Fitting an antibody to a family 104 glycoside hydrolase

How does a protein hold a surface that is partly charged side chains and partly bare backbone? This site on a glycoside hydrolase family 104 protein from Betaproteobacteria offers arginine and glutamate on helices, lysine and leucine on strands, and a loop rich in glycine and proline. Any polar group buried here loses its water and needs a new partner.

The target sequence, possibly just one domain, is: MADTNVRAFLHVIRAGEGTADEDGYRRHFGGELFTDFSRHPNRAITKTLGDKQLTSTAAGAYQFLGRTWSECQAALNLPDFSPASQDLAAVFLIARRKGLEHAIAGRLEQAIAACANEWASLPGSPYGQPTKTLAQCHAVYKQHGGTYAPAASTLRRRSKQSRPTRQRWRRPRRPWNRTGFNSRRPTAAGLRERARPTLRCLATT

The starting antibody Fv is: VH: EVQLVESGGGLVQPGGSLRLSCAASGYTFSNYAINWVRQAPGKGLEWMGWIKADVGRIIYADSVKGRFTFSLDTSKSTAYLQMNSLRAEDTAVYYCARFYGFGSLDYWGQGTLVTVSS VL: DIQMTQSPSSLSASVGDRVTITCKASQNVYYELAWYQQKPGKAPKALIYSADELQSGVPYRFSGSGSGTDFTLTISSLQPEDFATYYCQQTFSTTRTFGQGTKVEIK

The two are predicted to dock like this:
């Protein structure tokens, strides 16, 4: 089961991606819904946004590109595209971006900064879209039960040395059957870029 | 149309300072990271870092930390590169470029030459 | 930081040849790799993003492939206007590291 702070951070991501509602787990890029949770839909959808056409396979609560989903599915041996599988894949992507320790500890802004390359709607994302404000992210986080790391005043005292932090979400360094973390992915012809933040943020804002 | 225009290049002595500007137009400036990239004569591209207006996030390449500073004036849609303690090896054409959600630098300025020489 | 190494450093080829340029990352960058073309005296131009996606307006003779640490740019039938230097760039981390470049000369 995911940590309470990690669950709250997942809701921050969903709010930014426009998937916070009950149907968010079954939303394509552009808003259309799918019904089959047995696999990622892997449909390339083209929308005209301003002066550009944008094509994306993004789907689900965290707007996984088909190629990104395949990587998560292989690494975690996910059986389907169910809400539970989607949540696990999102946590995997947070860990891949080195945000998971921050999320567990309730260091929300550090988790956001670590994950901004993964989800374009997060504040400080380098991609070309409007982002949510930090205030909006804090509001969603608290609404969903997130708590914060101890105040910065503990960082000025040597007593901080007596407060070790434990990380339970760290992957085993090299599990016998987990070569997917270090393995290459096959090329996926016709699929669009993962981390297509412009498409996700334009859809959510 | 999207445009990026660098300015402020020129000749400067070693140890000197110079500020470059990158004026952007034709898009919502605060939505995109502006990257700085330099190219020494006859050499390859060197990524220097990027800056984005939304929360003021800045990433520097290790080679420029401490001597170079990025800043913005969002009211003028302009990014700045402040270069201090210039050395001969900083001689280069300096580009600004926009990072786009497809994962590339999709628009570049024409570049401005900085020459560091006695 | 993630280092990008291109091969070869330069090559000469004739019009109509198939040209292949490789790029190797020091760490897994998954599919987050871009390719650029730069002609003398000009700013670089984006060709490929996400390892194998063609930038709008780029001729179909250009293609990209690979994932993880090993990537390839291919020009299926070299044209005179393809004389240029080509760069890869990883876009996975918060840095945006370039390869050292590959100069393609006609003839």
């Amino acid at each position: 089961m995911a940590d309470t702070n990690v669950r709250a951070f997942l809701h921050v991501i969903r709010a930014g991606e426009g998937t916070a509602d009950e149907d968010g787990y079954r939303r394509h890029f552009g808003g259309e819904l799918f019904t089959d949770f047995s696999r990622h839909p892997n449909r390339a959808i083209t929308k005209t946004l301003g002066d550009k056409q944008l094509t994306s396979t993004a789907a689900g609560a965290y707007q996984f590109l088909g190629r990104t989903w395949s990587e998560c599915q292989a690494a975690l041996n996910l059986p389907d595209f169910s809400p539970a599988s989607q949540d696990l894949a999102a946590v995997f992507l947070i860990a891949r971006r080195k945000g998971l320790e921050h999320a567990i500890a309730g260091r929300l802004e550090q988790a956001i900064a670590a994950c901004a390359n993964e989800w374009a709607s997060l504040p400080g994302s380098p991609y070309g879209q409007p982002t949510k404000t930090l205030a909006q992210c804090h509001a969603v986080y608290k609404q969903h039960g997130g708590t914060y790391a101890p105040a910065a005043s503990t960082l000025r005292r040597r007593s901080k040395q007596s407060r070790p932090t434990r990380q339970r979400w760290r992957r085993p360094r090299r599990p016998w059957n987990r070569t997917g973390f270090n393995s290459r992915r096959p090329t996926a012809a016709g699929l669009r870029e993962r981390a297509r933040p412009t498409l996700r943020c334009l859809a959510t804002t | 149309e999207v445009q990026l225009v660098e300015s402020g290049g020129g000749l400067v002595q070693p140890g000197g300072s110079l500020r470059l500007s990158c004026a952007a137009s034709g898009y919502t400036f605060s939505n995109y990271a502006i990257n700085w990239v330099r190219q020494a004569p006859g050499k390859g591209l060197e990524w220097m870092g990027w800056i984005k207006a939304d929360v003021g996030r800045i990433i520097y390449a290790d080679s420029v930390k401490g001597r170079f500073t990025f800043s913005l004036d969002t009211s003028k849609s302009t990014a700045y590169l402040q270069m201090n303690s210039l050395r001969a090896e900083d001689t280069a054409v300096y580009y600004c470029a926009r990072f786009y959600g497809f994962g590339s630098l999709d628009y570049w300025g024409q570049g401005t030459l900085v020459t560091v020489s006695s | 930081d993630i280092q990008m190494t291109q091969s070869p450093s330069s090559l000469s080829a004739s019009v109509g040849d198939r040209v292949t340029i490789t790029c190797k990352a020091s760490q897994n960058v998954y599919y987050e790799l871009a390719w650029y073309q730069q002609k003398p005296g000009k700013a670089p131009k984006a060709l490929i993003y996400s390892a194998d996606e063609l930038q709008s307006g780029v001729p179909y003779r250009f293609s990209g492939s690979g994932s993880g640490t090993d990537f390839t740019l291919t020009i299926s039938s070299l044209q005179p206007e393809d004389f240029a230097t080509y760069y890869c760039q990883q876009t996975f981390s918060t840095t945006r590291t370039f390869g050292q470049g590959t100069k393609v000369e006609i003839k």

All structures and outcomes here are computed predictions, not laboratory findings. Antibody residues carry HC or LC for heavy or light chain, and the rest belong to the target. Numbering is sequential along each chain. Each round mutates the baseline, the best design so far.

1. HC D54S + LC E53I + LC T94L removes two acids. HC Asp54 hydrogen-bonds to Thr131 and the Gly124 backbone, LC Glu53 pairs with Arg67 and lies against Arg192, and LC Thr94 grazes Asn117. Would this strengthen the grip? No, the predicted grip is far weaker. No reliable pose emerges, perhaps because both acids' polar partners go unsatisfied.

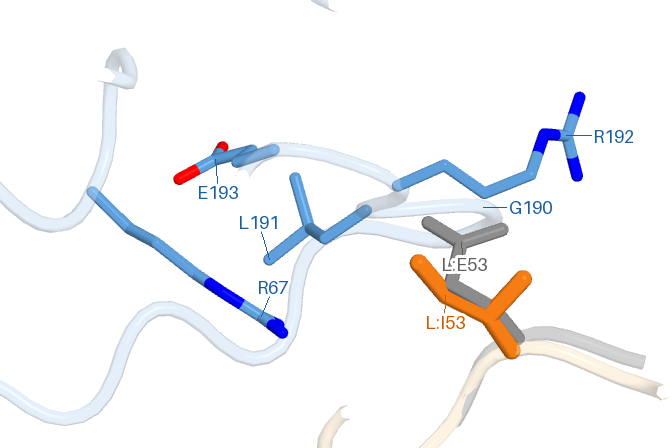
LC E53I near Arg67 and Arg192, with the old side chain gray, the new one orange and target residues blue. Dashes in these pictures mark polar contacts in a single prediction; the text follows the consensus of the predictions, so the two can differ.

2. LC Y31V + LC S93H changes a ring resting on Arg67, Glu71 and Arg185, and a serine whose backbone bonds to Asn117. True or false: affinity rises. False; modelled affinity falls sharply. The placement is uncertain, but valine probably cannot cover those long side chains as a ring does.

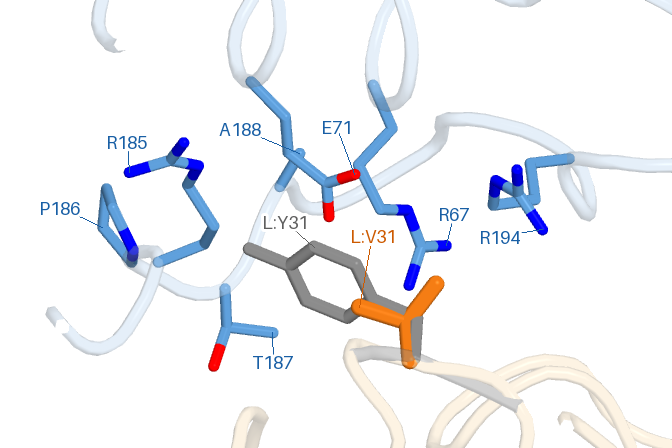
LC Y31V, laid onto the earlier pose, beside Arg67, Glu71 and Arg185.

3. HC Y100F + LC S93D alters a tyrosine packed against Lys52 and that same serine. What would you expect of binding? It probably strengthens, and this becomes the baseline. In a shifted pose, HC Phe100 still meets Lys52, suggesting the hydroxyl is dispensable. LC Asp93 loses the backbone bond and only brushes Arg97 and Asn117, so the contacts leave the gain unexplained.

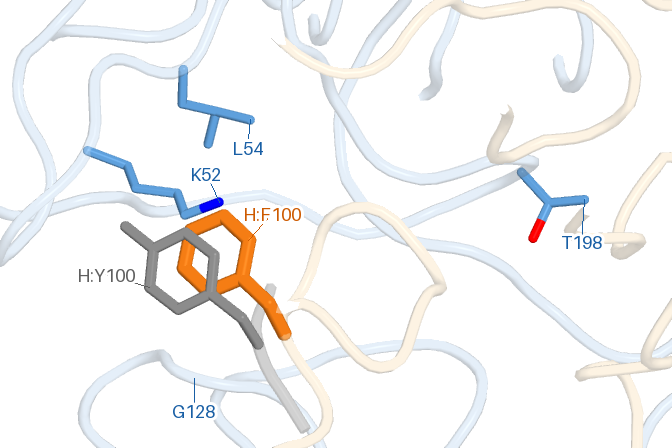
HC Y100F near Lys52 and Leu54.

4. Now try HC V55I + HC G101F + HC F102K. HC Val55 touches Pro123 and Leu134, HC Gly101 skims residues including Tyr127 and Gly128, and HC Phe102 rests on Leu54 and Ala195. Would the hold tighten? Yes, it is predicted to, and all three carry forward. As the pose adjusts, HC Ile55 adds Gly124, HC Phe101 covers Leu54 and Gln129, and HC Lys102 lies against Tyr127 and forms a salt bridge with Glu118. Extra packing and the charge pair may both help.

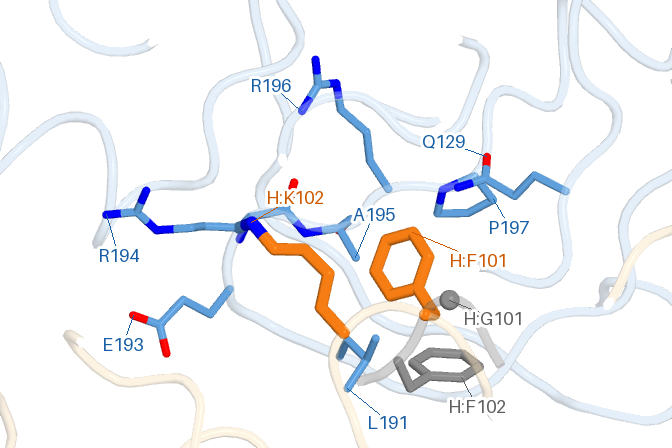
HC F102K + HC G101F near Gln129, Ala195 and Arg196.

5. HC I55M + HC R57K + HC F99Y + HC K102R looks conservative. HC Ile55 covers Pro123, Gly124 and Leu134, HC Arg57 bonds to the Ala113 and Gly124 backbones, HC Phe99 touches Tyr127, and HC Lys102 pairs with Glu118. True or false: affinity improves. False; computed affinity drops steeply. HC Met55 keeps its neighbors and HC Tyr99 moves to Pro126, but HC Lys57 loses the backbone bonds and HC Arg102 the salt bridge. Keeping a charge evidently need not preserve its geometry.

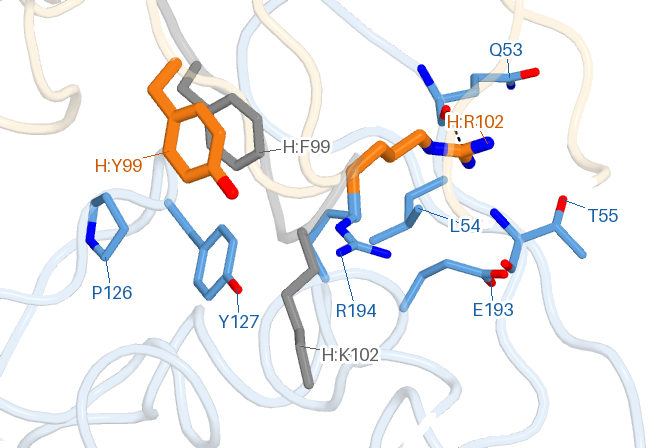
HC K102R + HC F99Y near Thr55, Pro126 and Tyr127.

6. LC Y31G + LC F92M replaces the rings lying on Arg67 and Glu71, and on Arg97, respectively. What happens to binding? It is expected to weaken greatly. LC Gly31 merely grazes Arg194, while LC Met92 makes backbone bonds to Arg97 and Asn117 but no longer packs on the arginine. New contacts elsewhere apparently cannot repay the lost ring surfaces.

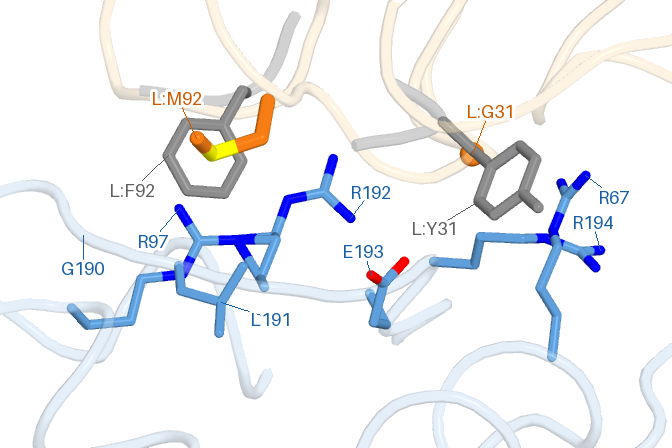
LC F92M + LC Y31G near Arg67, Arg97 and Arg194.

7. Consider HC Y32F + HC I55L + HC F101S + LC Y31E. The old residues rest, in order, on Gly128, the Pro123 and Leu134 patch, Leu54 and Gln129, and Arg67 and Glu71. Would the antibody grip harder? No, the modelled grip is much poorer, with no trustworthy pose. Exchanging two rings for smaller polar groups plausibly costs packing, and LC Glu31 might repel Glu71.

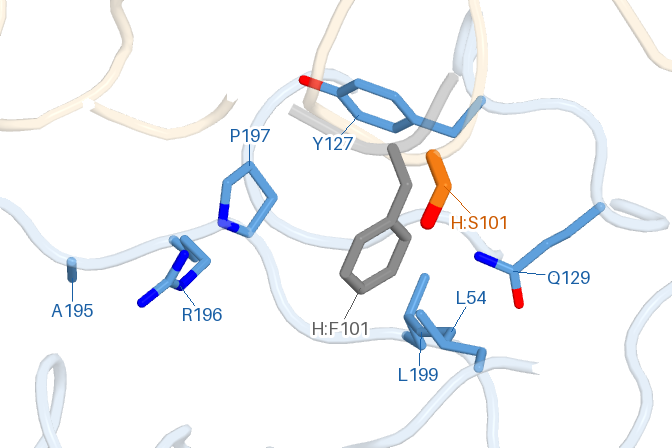
HC F101S near Leu54, Tyr127 and Gln129.

8. HC D54E + LC Y49A + LC F92I lengthens the acid bonded to Gly124 and Thr131, trims a framework tyrosine with no steady contact, and replaces the ring on Arg97. True or false: this boosts affinity. False; predicted affinity is far lower, and the pose is unresolved. Glutamate may overshoot aspartate's partners, though either LC mutation could be responsible.

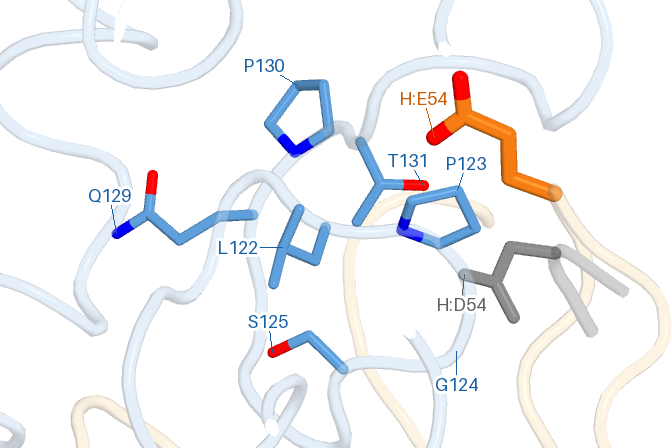
HC D54E near Gly124, Ser125 and Thr131.

9. HC D54G + HC F101V + HC D106E + LC Y49L revisits that acid and framework tyrosine, the ring on Leu54 and Gln129, and an aspartate paired with Lys52. How should binding respond? It probably weakens. HC Glu106 keeps the salt bridge and LC Leu49 still has no steady partner, but HC Gly54 loses its bonds and HC Val101 retains only Leu54. Those losses likely outweigh new bonds from LC Arg96 to Asn117 and Tyr127.

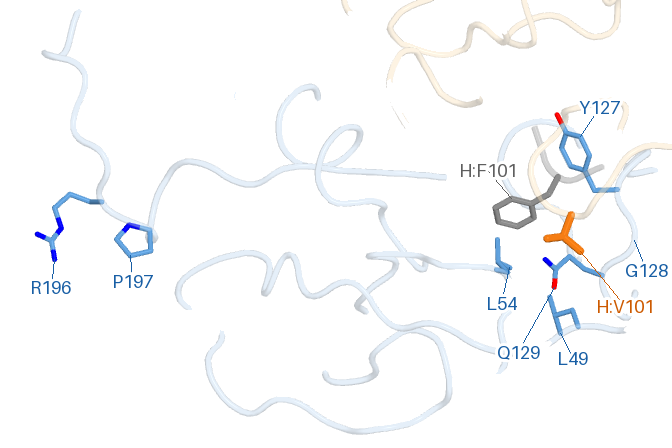
HC F101V near Leu54, Tyr127 and Gln129.

10. In HC A53N + HC I55T + HC F101G + LC Y31D, the alanine has no steady contact, while the others cover the Leu134 patch, Leu54 and Arg67, respectively. Would the grip improve? No, the prediction is far weaker binding. No dependable pose forms, perhaps because so much nonpolar surface disappears at once.

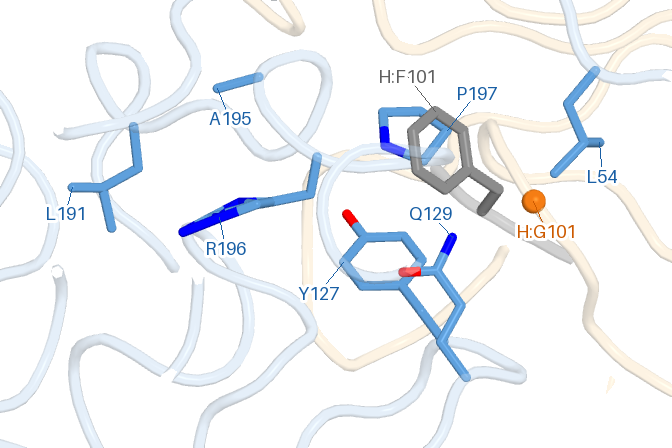
HC F101G near Leu54, Tyr127 and Gln129.

11. HC D54N + HC I55T + HC F100L + HC F101G neutralizes the acid at Thr131, shrinks the residue on Leu134, and removes two rings, one now grazing Leu54 and one packed on it. True or false: affinity climbs. False; computed affinity plunges. Without a credible pose, lost packing is only a guess, as is asparagine's failure to mimic aspartate.

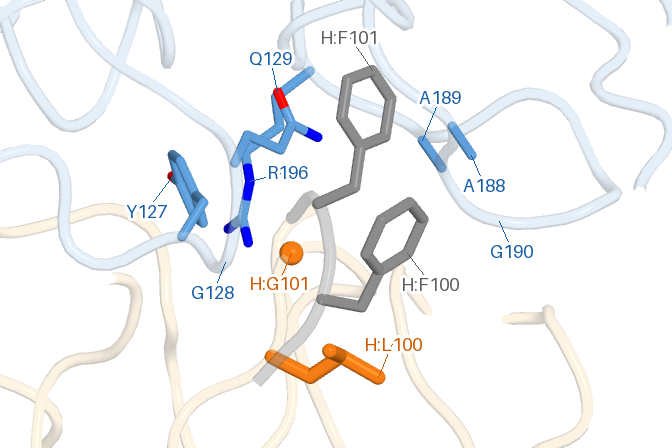
HC F101G + HC F100L near Tyr127, Gly128 and Gln129.

12. HC A33E + LC Y31R puts charges in place of an alanine that sits against Pro126, bonded backbone to backbone, and the ring on Arg67 and Glu71. What do you expect? Binding probably becomes much weaker. The pose is in doubt, but glutamate may crowd Pro126, and arginine may be repelled by Arg67.

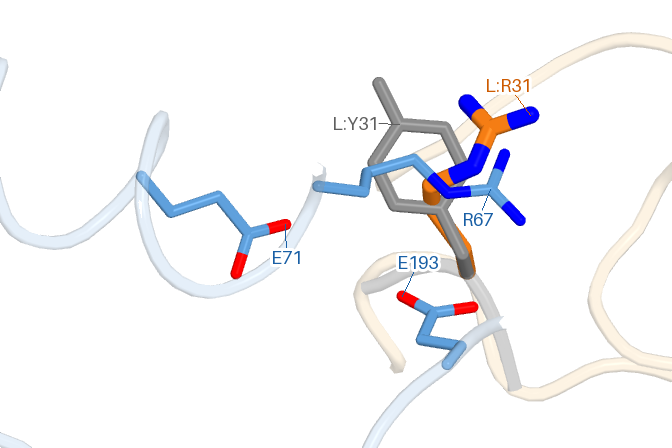
LC Y31R, laid onto the earlier pose, beside Arg67 and Glu71.

13. Take HC F101L + HC Y107S + LC S50R + LC F92M. The old rings respectively cover Leu54 and Gln129, brush Asp51 and Lys52, and lie on Arg97; the serine's backbone bonds to Arg67. Would this strengthen the hold? No, the modelled hold is far weaker. HC Leu101 reaches further, to Leu49, Gly128 and Leu202, and LC Arg50 adds Leu65. However, LC Met92 stops packing on Arg97, and the shifted pose breaks HC Ala33's bond to Pro126, losses that may matter more.

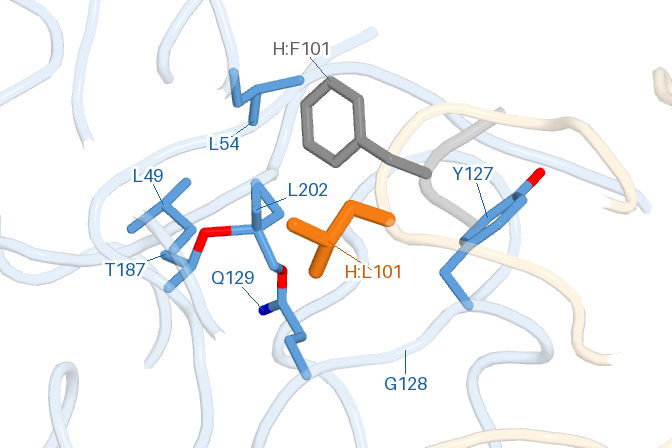
HC F101L near Leu49, Leu54, Gln129 and Leu202.

14. HC F100L + HC K102L + LC Y31F changes the ring grazing Leu54, the lysine on Glu118 and Tyr127, and the tyrosine on Arg67 and Glu71. True or false: affinity goes up. False; predicted affinity goes down. LC Phe31 keeps both partners, but the leucines make only glancing contact. Losing the Glu118 salt bridge, and another between HC Arg98 and Asp51, is a plausible cause.

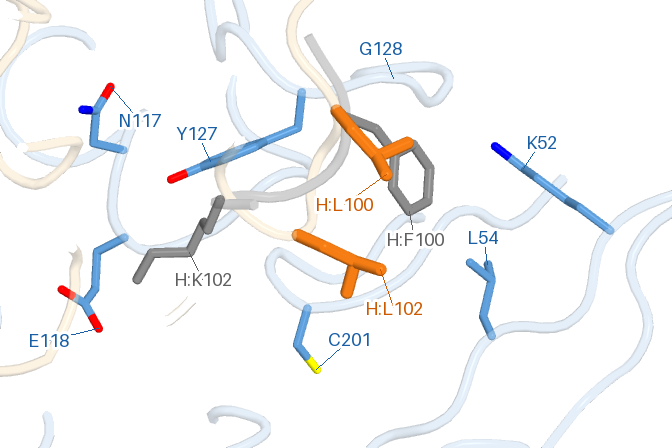
HC K102L + HC F100L near Lys52, Glu118 and Tyr127.

15. HC R57L + LC E32K + LC D93E alters the arginine bonded to Ala113 and Gly124, a glutamate paired with Arg97, and an aspartate whose backbone, in this baseline, bonds to Asn117. What becomes of binding? It is expected to weaken severely, with no settled pose. Leucine's side chain cannot donate hydrogen bonds, and lysine would presumably repel Arg97.

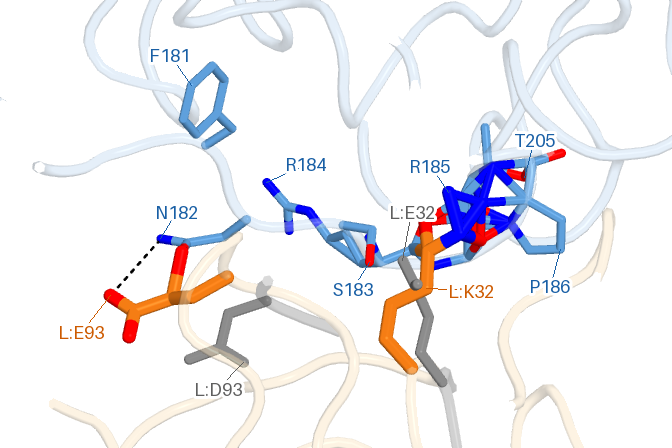
LC E32K + LC D93E with Phe181, Arg184 and Arg185.

16. Next is HC I34M + HC F99M + HC F100W + LC R96L. HC Ile34 has no steady contact, HC Phe99 rests on Tyr127, HC Phe100 grazes Leu54, and LC Arg96 skims Asn117, Pro126 and Tyr127. Would the grip strengthen? Yes, the computed grip improves, making this the baseline. HC Met99 spans Pro126 and Tyr127, HC Trp100 and HC Tyr107 pack on Lys52, and HC Met34 and LC Leu96 make no steady contact. Better packing may offset the loss of LC Glu32's salt bridge and LC Asp93's backbone bond.

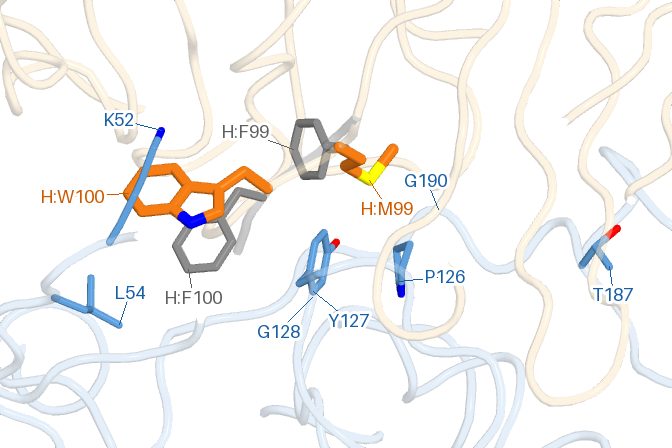
HC F100W + HC F99M near Lys52, Pro126 and Tyr127.

17. HC F101E + LC S50R + LC T91W + LC D93N replaces the ring on Leu54, the serine bonded to Arg67, a threonine without steady contact, and an aspartate brushing Asn117. True or false: affinity increases. False; modelled affinity declines, so the baseline stands. LC Trp91 packs on Asn117, Pro126 and Tyr127, bonding to the last, and LC Asn93 regains the backbone bond. Yet HC Glu101 only skims Leu54 and LC Arg50 brings like charge near Arg67, which may cancel those gains.

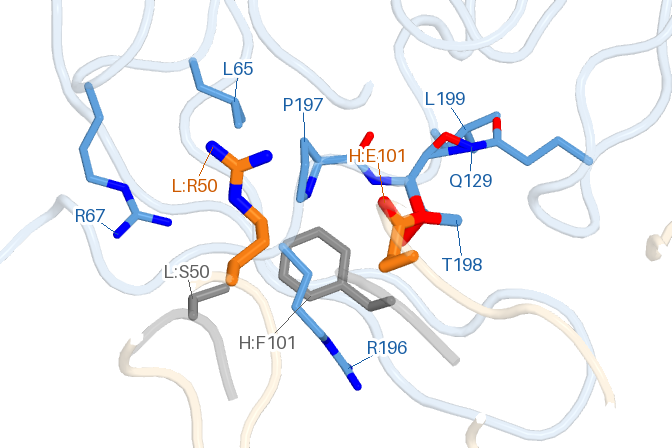
HC F101E + LC S50R near Leu65, Arg67 and Gln129.

The best design comes from round 16 and retains the gains of rounds 3 and 4. It has a confidently modelled interface and is predicted to bind far better than the start.

Its sequence is: VH: EVQLVESGGGLVQPGGSLRLSCAASGYTFSNYAMNWVRQAPGKGLEWMGWIKADIGRIIYADSVKGRFTFSLDTSKSTAYLQMNSLRAEDTAVYYCARMWFKGSLDYWGQGTLVTVSS VL: DIQMTQSPSSLSASVGDRVTITCKASQNVYYELAWYQQKPGKAPKALIYSADELQSGVPYRFSGSGSGTDFTLTISSLQPEDFATYYCQQTFDTTLTFGQGTKVEIK

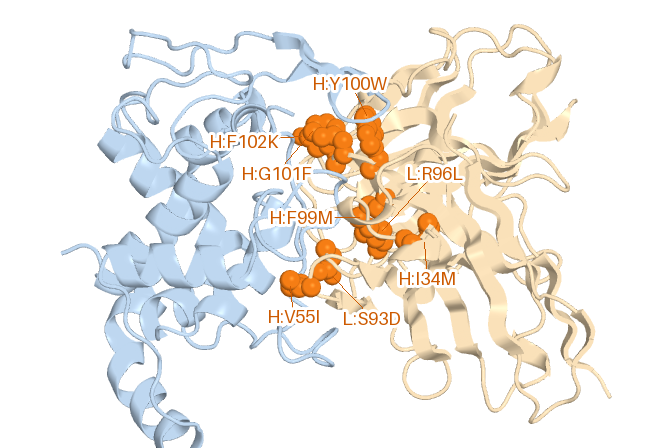
The final complex, target pale blue and binder pale orange, with side chains that differ from the start as orange spheres.

So what does this target want? Mutations always came in groups, so individual credit is inferred. Along the Pro123 to Thr131 loop, the predictions favor precise hydrogen bonding from HC Lys52, HC Asp54 and HC Arg57, with small HC Ala33 against Pro126. Nonpolar side chains complete the fit: HC Ile55 on Pro123 and Leu134, HC Trp50 on Pro126, and HC Met99 on Pro126 and Tyr127.

Elsewhere they favor rings, with HC Trp100 on Lys52, HC Phe101 on Leu54, LC Tyr31 on Arg67 and Glu71, and LC Phe92 on Arg97. Opposite charges accompany them: HC Asp106 at Lys52, HC Arg98 at Asp51 and LC Asp52 at Arg67. HC Lys102 also seems worth keeping, although its Glu118 bridge is not among the final contacts.

The predictions discourage shrinking or charging those rings, adding positive charge beside Arg67 or Arg97, and replacing HC Asp54 or HC Arg57, even with a close chemical relative.